Stepwise mutation of a 93-residue minibinder against a YheU family protein

The most distinctive feature of this site is a phenylalanine on a target strand, its aromatic ring open to a partner. The target is a YheU family protein from Bdellovibrionales, and the sequence used may be one domain of it.

Target sequence: MLVPLEKISDEALHGLIEEFILREGTDYGQVEISLEKKHEQIRKQLVAEHIFVVFDPTEQTASIVRKENLPKDS

Starting binder sequence: SNSLRAVMRLDENGNLIAYVNSRRAVRRLAELAKEKPGVEVEYDEEEGVLTITSKKAKVIIKLKGDIDVSEESVEEFAEAFMKFLLKFLGVPN

Structure prediction before any mutation:
């Protein structure tokens, strides 16, 4: 391992993860989980391939999507 | 619909793995990346694998599928996605 990527390259993912957390945050009913802990949890899910980031050029946006909701490749 | 897109995950080393569904889009990303300061680019056209490495991060782009899209769609995708990738790589715009 040359460089631990999660320590150096979080900036682009940080913005995307924070947007996702803010969208989800209105739903978790006063249980306060730190942003740092949510970031770590999301990173682990991206490694485990439970969630993915999908970049849509038409919307020019990226979103986090669960594996079962991925667009089909035909 | 089956449109041009990138689907991304992380590997266990924290590299960004991006699956892109157009060979022409991967090639265009390689061309754009070669013009950016602060990155090293390796492009294996046969395998459709593009690796972009900065001091801060690594991105591995892999061709997965190959939809038929216009040259305009490829250019729009490549320019927009490169901006996202540069943020991840820690390279100034």
């Amino acid at each position: 391992m040359l460089v631990p990527l999660e320590k150096i390259s979080d900036e682009a993912l940080h913005g995307l993860i924070e947007e996702f957390i803010l969208r989800e945050g209105t739903d978790y009913g006063q249980v306060e989980i730190s942003l740092e802990k949510k970031h770590e949890q999301i990173r682990k899910q991206l490694v485990a391939e439970h969630i993915f980031v999908v970049f849509d050029p038409t919307e020019q946006t990226a979103s986090i999507v669960r594996k079962e909701n991925l667009p089909k490749d035909s | 619909s089956n449109s041009l897109r990138a689907v991304m995950r992380l590997d266990e080393n924290g590299n960004l793995i991006a699956y892109v569904n157009s060979r022409r889009a991967v090639r265009r990303l390689a061309e754009l990346a070669k013009e950016k300061p602060g990155v090293e680019v390796e492009y294996d056209e046969e395998e459709g694998v593009l690796t972009i490495t900065s001091k801060k991060a690594k991105v591995i782009i892999k061709l997965k599928g190959d939809i038929d899209v216009s040259e305009e769609s490829v250019e729009e995708f490549a320019e927009a996605f490169m901006k996202f990738l540069l943020k991840f790589l820690g390279v100034p715009n």

The phenylalanine is target F55. In the starting design, binder strand 1 runs beside it: A6 and M8 form backbone-backbone hydrogen bonds with target F55 and V53. Binder helix 2 covers the same ring with F77, A80, F81 and F84. Around this center, binder V7 reaches target F52, V54 and L70, binder L10 sits on target L13, R43 and L46, and binder R9 pairs its charge with target E49. Nothing here was measured in a binding experiment; structures and outcomes alike are computed by a model. Each step below is compared with the current lead, which changes only when a variant comes out ahead.

The first step combines M8Y and F84N. M8, on strand 1, bonds through its backbone to target V53 and rests its side chain on V53 and F55; F84, on helix 2, covers target F55 and A62. The pair comes out far behind in the prediction, and the starting design remains the lead. The model no longer places the binder with confidence, so no new contacts can be read. Asparagine is a polar replacement for a ring in a greasy spot, which may contribute.

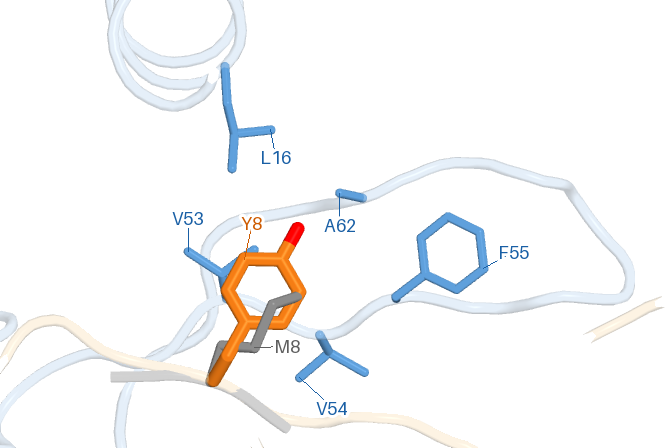
Close-up of M8Y, laid onto the earlier design's pose, with the old side chain gray, the new one orange and target residues L16, V53, V54, F55 and A62 blue. Each close-up shows one of several predicted models, with close polar atoms joined by dashes; the text goes by what most predictions agree on, which may be fewer bonds.

Next come E76S and F81I, both on helix 2. E76 has no steady contact with the target, while F81 lies against target F55. Together they come out ahead in the prediction and are carried forward. S76 now hydrogen-bonds to target Q60, I81 still covers F55, and L10 gains a backbone-backbone hydrogen bond with target L46. A likely reason is that isoleucine keeps the greasy contact while serine adds a polar one, though the two shares cannot be separated.

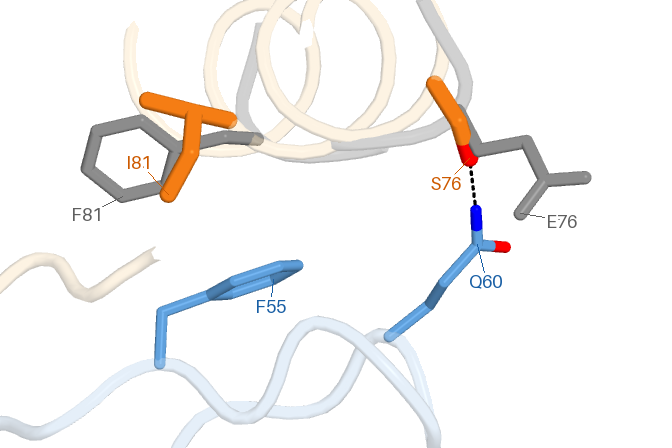
Close-up of F81I and E76S with target residues F55 and Q60.

The third step returns to M8, now as M8I, alongside F88Y. M8 keeps its backbone bond to target V53 and its side chain against that residue; F88, near the end of helix 2, sits on target L13. Far behind is where this pair comes out in the prediction, so the lead stands. No trustworthy placement remains. Tyrosine brings a hydroxyl to a greasy contact, a possible cost, but either mutation could be responsible.

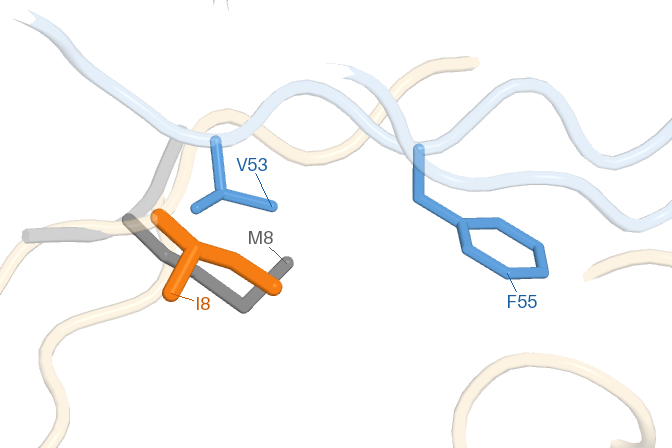
Close-up of M8I with target residues V53 and F55.

L10W and A80L both add bulk. L10, on strand 1, contacts target L13, R43 and L46 and shares a backbone bond with L46; A80, on helix 2, is a small residue against target F55 and Q60. The prediction puts the double mutant far behind, and the current lead is kept. With the binding pose uncertain, the contacts cannot show which change matters, but excess size is a plausible cause.

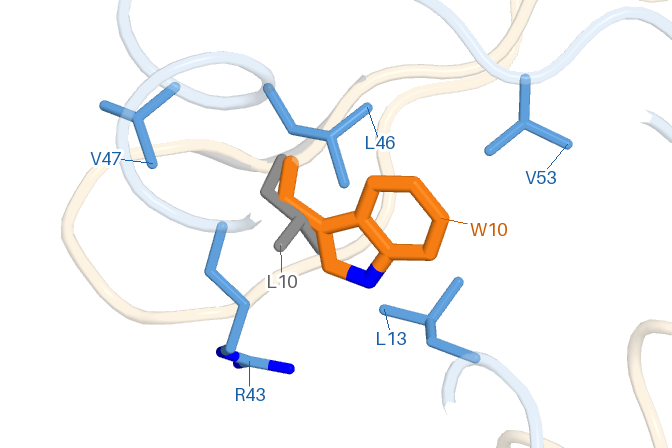
Close-up of L10W, laid onto the earlier design's pose, with target residues L13, R43, L46, V47 and V53.

L10W then appears with R5K and F77Y. R5, in the loop before strand 1, packs against target P71, L10 has the contacts just described, and F77 leans on target F55. Again the variant comes out far behind in the prediction and is dropped. Its pose is unreliable. L10W is common to both of these steps, which makes the large tryptophan a suspect, not a proven cause.

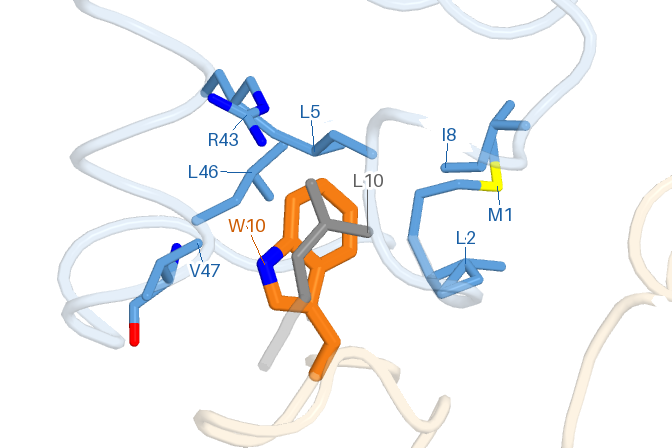
Close-up of L10W with target residues M1, L2, L5, I8, R43, L46 and V47.

A6K and A57V are tried together. A6 pairs its backbone with target F55, and A57, in a loop, makes only slight contact with target S9. In the prediction this comes out far behind, leaving the lead unchanged. The complex loses its confident placement. Both new side chains are larger than alanine, and lysine also adds charge, so crowding is a reasonable guess.

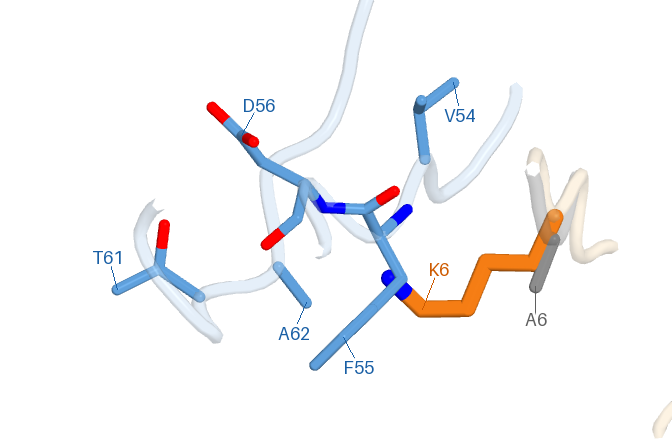
Close-up of A6K, laid onto the earlier design's pose, with target residues V54, F55, D56, T61 and A62.

The following step joins R5Y, M8L and L86A. R5 packs on target P71, M8 holds V53 by backbone and side chain, and L86, on helix 2, has no steady target contact. The triple mutant comes out far behind in the prediction and is not kept. No dependable pose is left to interpret. R5Y removes a positive charge near target D73, one possible loss among three changes.

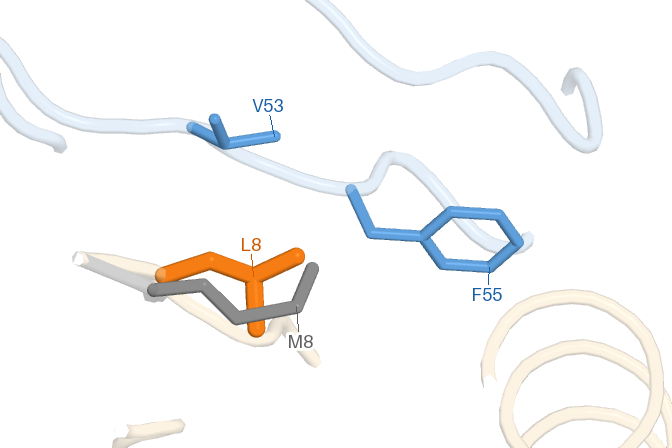
Close-up of M8L with target residues V53 and F55.

R5Y recurs with V7L and K56D. R5 still sits on target P71, V7 fills a space among target F52, V54 and L70, and loop residue K56 lies along target L5. This variant too comes out far behind in the prediction; the lead holds. The model cannot settle the binder on the site. K56D reverses a charge and R5Y deletes one, so altered electrostatics may play a part.

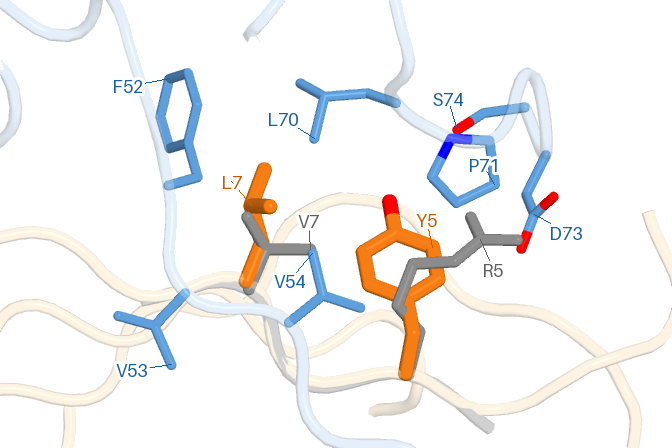
Close-up of V7L and R5Y with target residues F52, V53, V54, L70, P71, D73 and S74.

S3H is tested alone. S3 lies in the loop leading to strand 1 and has no steady target contact. The mutation comes out level with the current lead in the prediction, and the lead stays as it was. H3 finds no steady contact either, although binder K56 now reaches target I8. With the new side chain largely idle, little change is unsurprising.

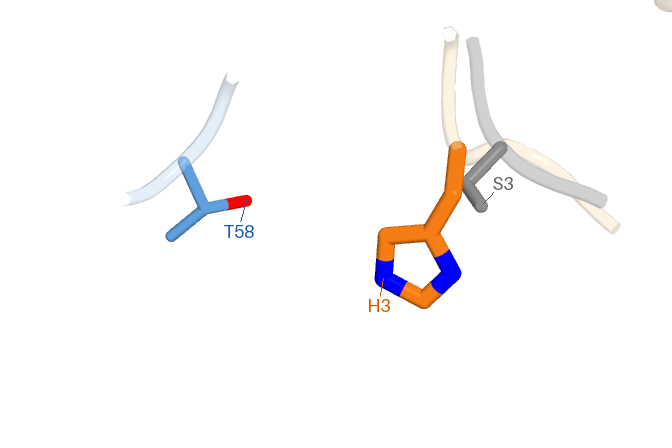
Close-up of S3H with target residue T58.

M8L returns, this time with K87D. M8 makes its usual backbone and side-chain contacts with target V53, and K87, on helix 2, just grazes target A12. The pair comes out far behind in the prediction and is set aside. Its placement is too uncertain to yield contacts. Leucine is greasy like methionine, so polarity does not explain a loss there; K87D reverses a charge, but its effect is not isolated.

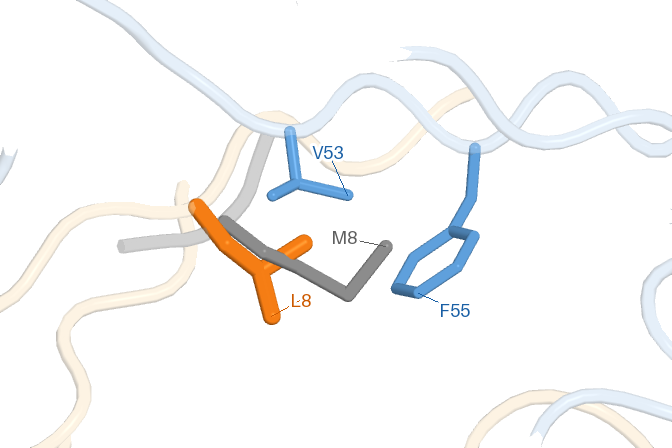
Close-up of M8L with target residues V53 and F55.

V7I and F84H follow. V7 contacts target F52, V54 and L70, while F84 now packs on target L16. Once more the prediction has the variant far behind, and the lead is unchanged. No firm pose survives. Histidine is more polar than phenylalanine and suits a greasy neighbor less well, though V7I may also contribute.

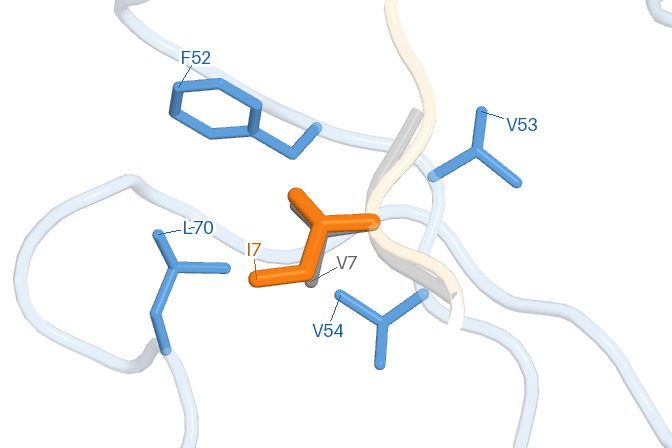
Close-up of V7I, laid onto the earlier design's pose, with target residues F52, V53, V54 and L70.

S3H comes back with A80G and K87S. S3 is without steady contact, A80 sits on target F55 and Q60, and K87 grazes A12. This combination comes out ahead in the prediction, and all three mutations are carried forward. H3 remains idle, G80 touches F55 and Q60 only lightly, and S87 skims S9 and A12. These contacts do not explain the gain. S3H alone made no difference, so A80G, K87S or the combination probably matters.

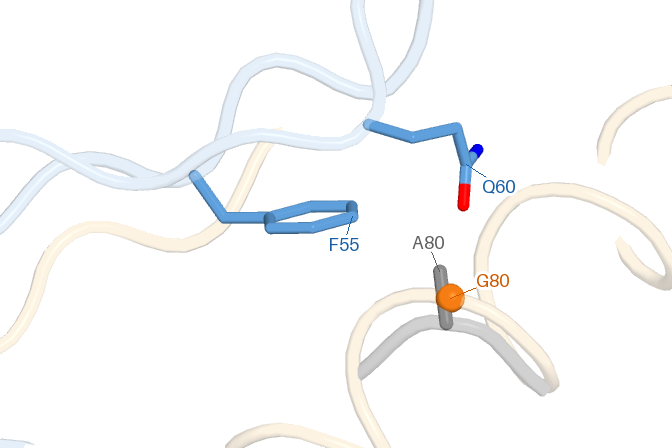
Close-up of A80G with target residues F55 and Q60.

The next variant carries A6Q and F77T. A6 pairs its backbone with target F55; F77 covers F55 and P57. It comes out far behind in the prediction, and the lead is retained. The modelled pose is not dependable. F77T gives up an aromatic ring facing greasy residues, a likely cost, but the longer, polar glutamine at position 6 could matter too.

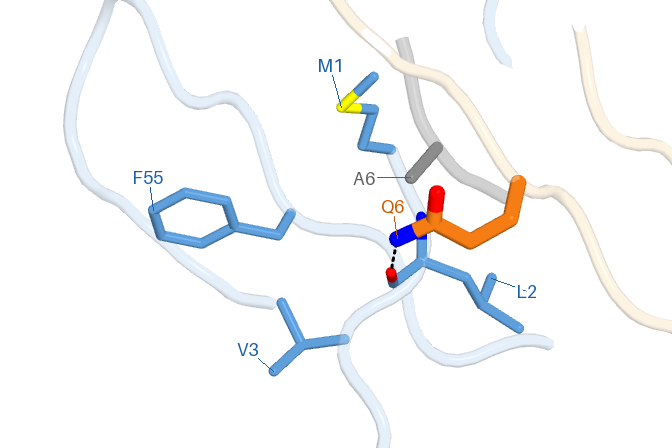
Close-up of A6Q with target residues M1, L2, V3 and F55.

N2Q is paired with R9I. N2, in the first loop, has no steady target contact; R9, on strand 1, packs on target E49 and F52 and forms a salt bridge with E49. The outcome is far behind in the prediction, so neither mutation is kept. Confidence in the placement is lost. Isoleucine cannot form that salt bridge, which is the likelier reason.

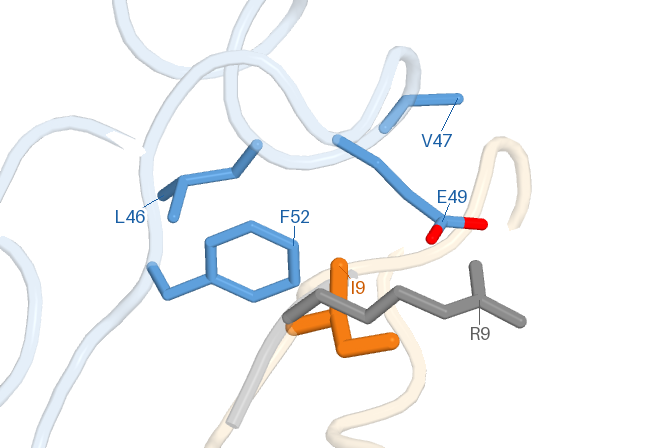
Close-up of R9I, laid onto the earlier design's pose, with target residues L46, V47, E49 and F52.

L10K and D11L change neighbors on strand 1. L10 packs on target L13, R43 and L46; D11 lightly meets V47. Together they come out far behind in the prediction, and the lead persists. No reliable contacts can be listed. Lysine puts a positive charge near target R43 and beside leucines, a plausible penalty, though D11L is not ruled out.

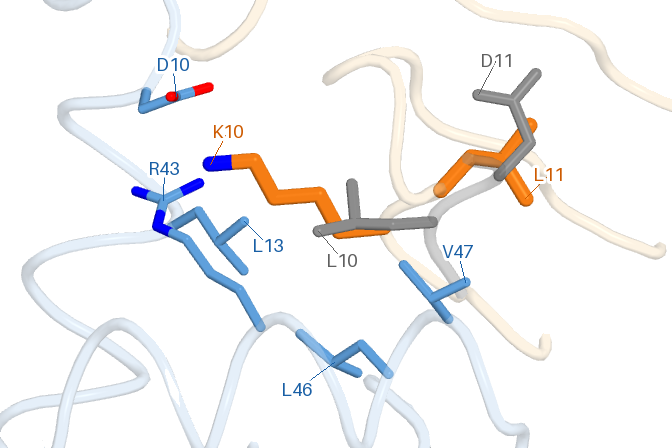
Close-up of L10K and D11L, laid onto the earlier design's pose, with target residues D10, L13, R43, L46 and V47.

S1N, R5L and A57H are all loop mutations. S1 lightly touches target D73, R5 packs on P71 and forms a salt bridge with D73, and A57 brushes S9. The trio comes out far behind in the prediction and is rejected. The binder has no settled position. Leucine cannot replace arginine's charge opposite D73, which may explain part of the loss.

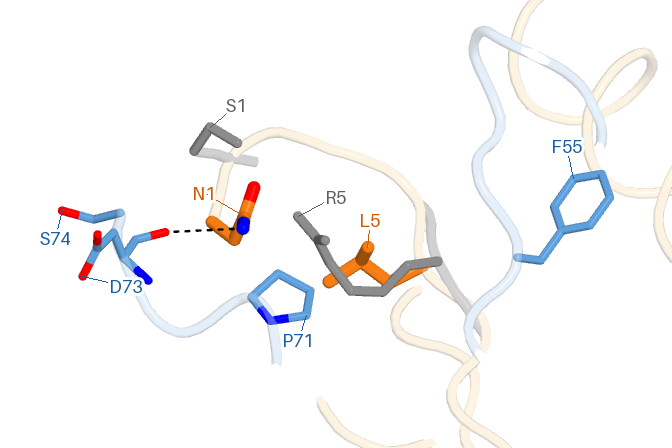
Close-up of R5L and S1N with target residues F55, P71, D73 and S74.

F84Y stands alone, so its effect is isolated. F84 packs on target A12 and L16. The mutation comes out behind in the prediction, by a clear but not extreme margin, and F84 is kept. Y84 touches the same two residues, so the contact list does not account for the drop; the added hydroxyl in greasy surroundings is a likely reason.

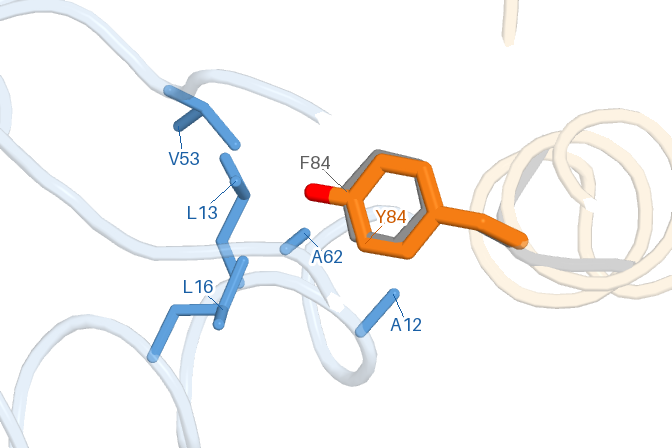
Close-up of F84Y with target residues A12, L13, L16, V53 and A62.

L4P, also alone, changes a loop residue that only brushes target P57. It comes out ahead in the prediction and becomes the current lead. P4 still only brushes P57, but H3 now packs there, while V7 loses its contact with V54. Proline's rigidity may steady the loop, an inference the contacts cannot confirm.

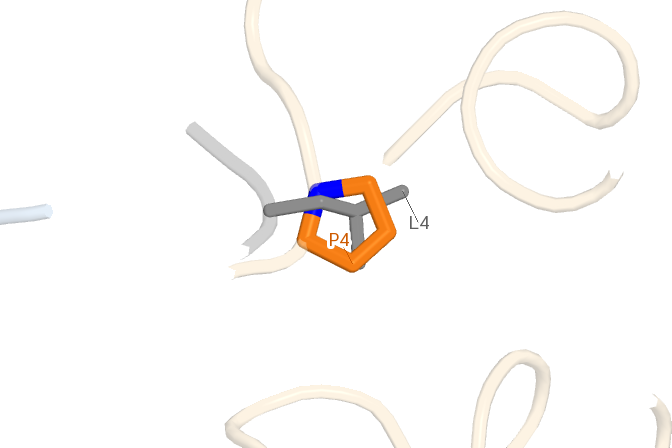
Close-up of L4P, with no target residue close enough to be drawn.

This last lead is the best design overall, carrying S3H, L4P, E76S, A80G, F81I and K87S, and it comes out far ahead of the start in the prediction.

Best binder sequence: SNHPRAVMRLDENGNLIAYVNSRRAVRRLAELAKEKPGVEVEYDEEEGVLTITSKKAKVIIKLKGDIDVSEESVESFAEGIMKFLLSFLGVPN

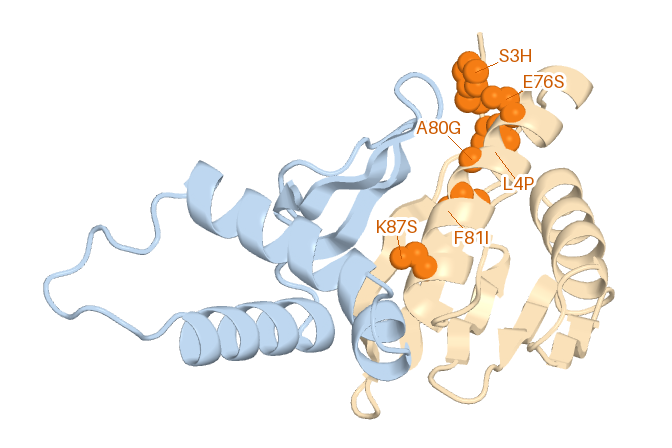
The whole final complex, target pale blue and binder pale orange, with the side chains that differ from the start as orange spheres.

The predictions favor a binder that pairs a strand with target V53 and F55 and lays a mostly greasy helix over F55. On the strand, M8 and V7 are best left alone: tyrosine, isoleucine and leucine at 8, and leucine and isoleucine at 7, all fell far behind, though always with other mutations. Position 10 wants a mid-sized greasy side chain, with tryptophan and lysine both in losing combinations. R9 suits target E49, and arginine at 5 suits P71 and sometimes D73; no replacement of either was in a winning variant.

On the helix, positions 77, 84 and 88 favor phenylalanine. Only F84Y was tested alone, so the case is firmest at 84. Position 81 accepts isoleucine, 80 accepts glycine, and a serine at 76 can meet target Q60. In the loops, K56 reaches target L5, E6 and S9, and proline at 4 helps. What to avoid is polarity against the greasy patch and loss of the charges facing E49 and D73. Bulk at positions 6, 10 and 57 also looks risky, with the doubt that those mutations never appeared alone.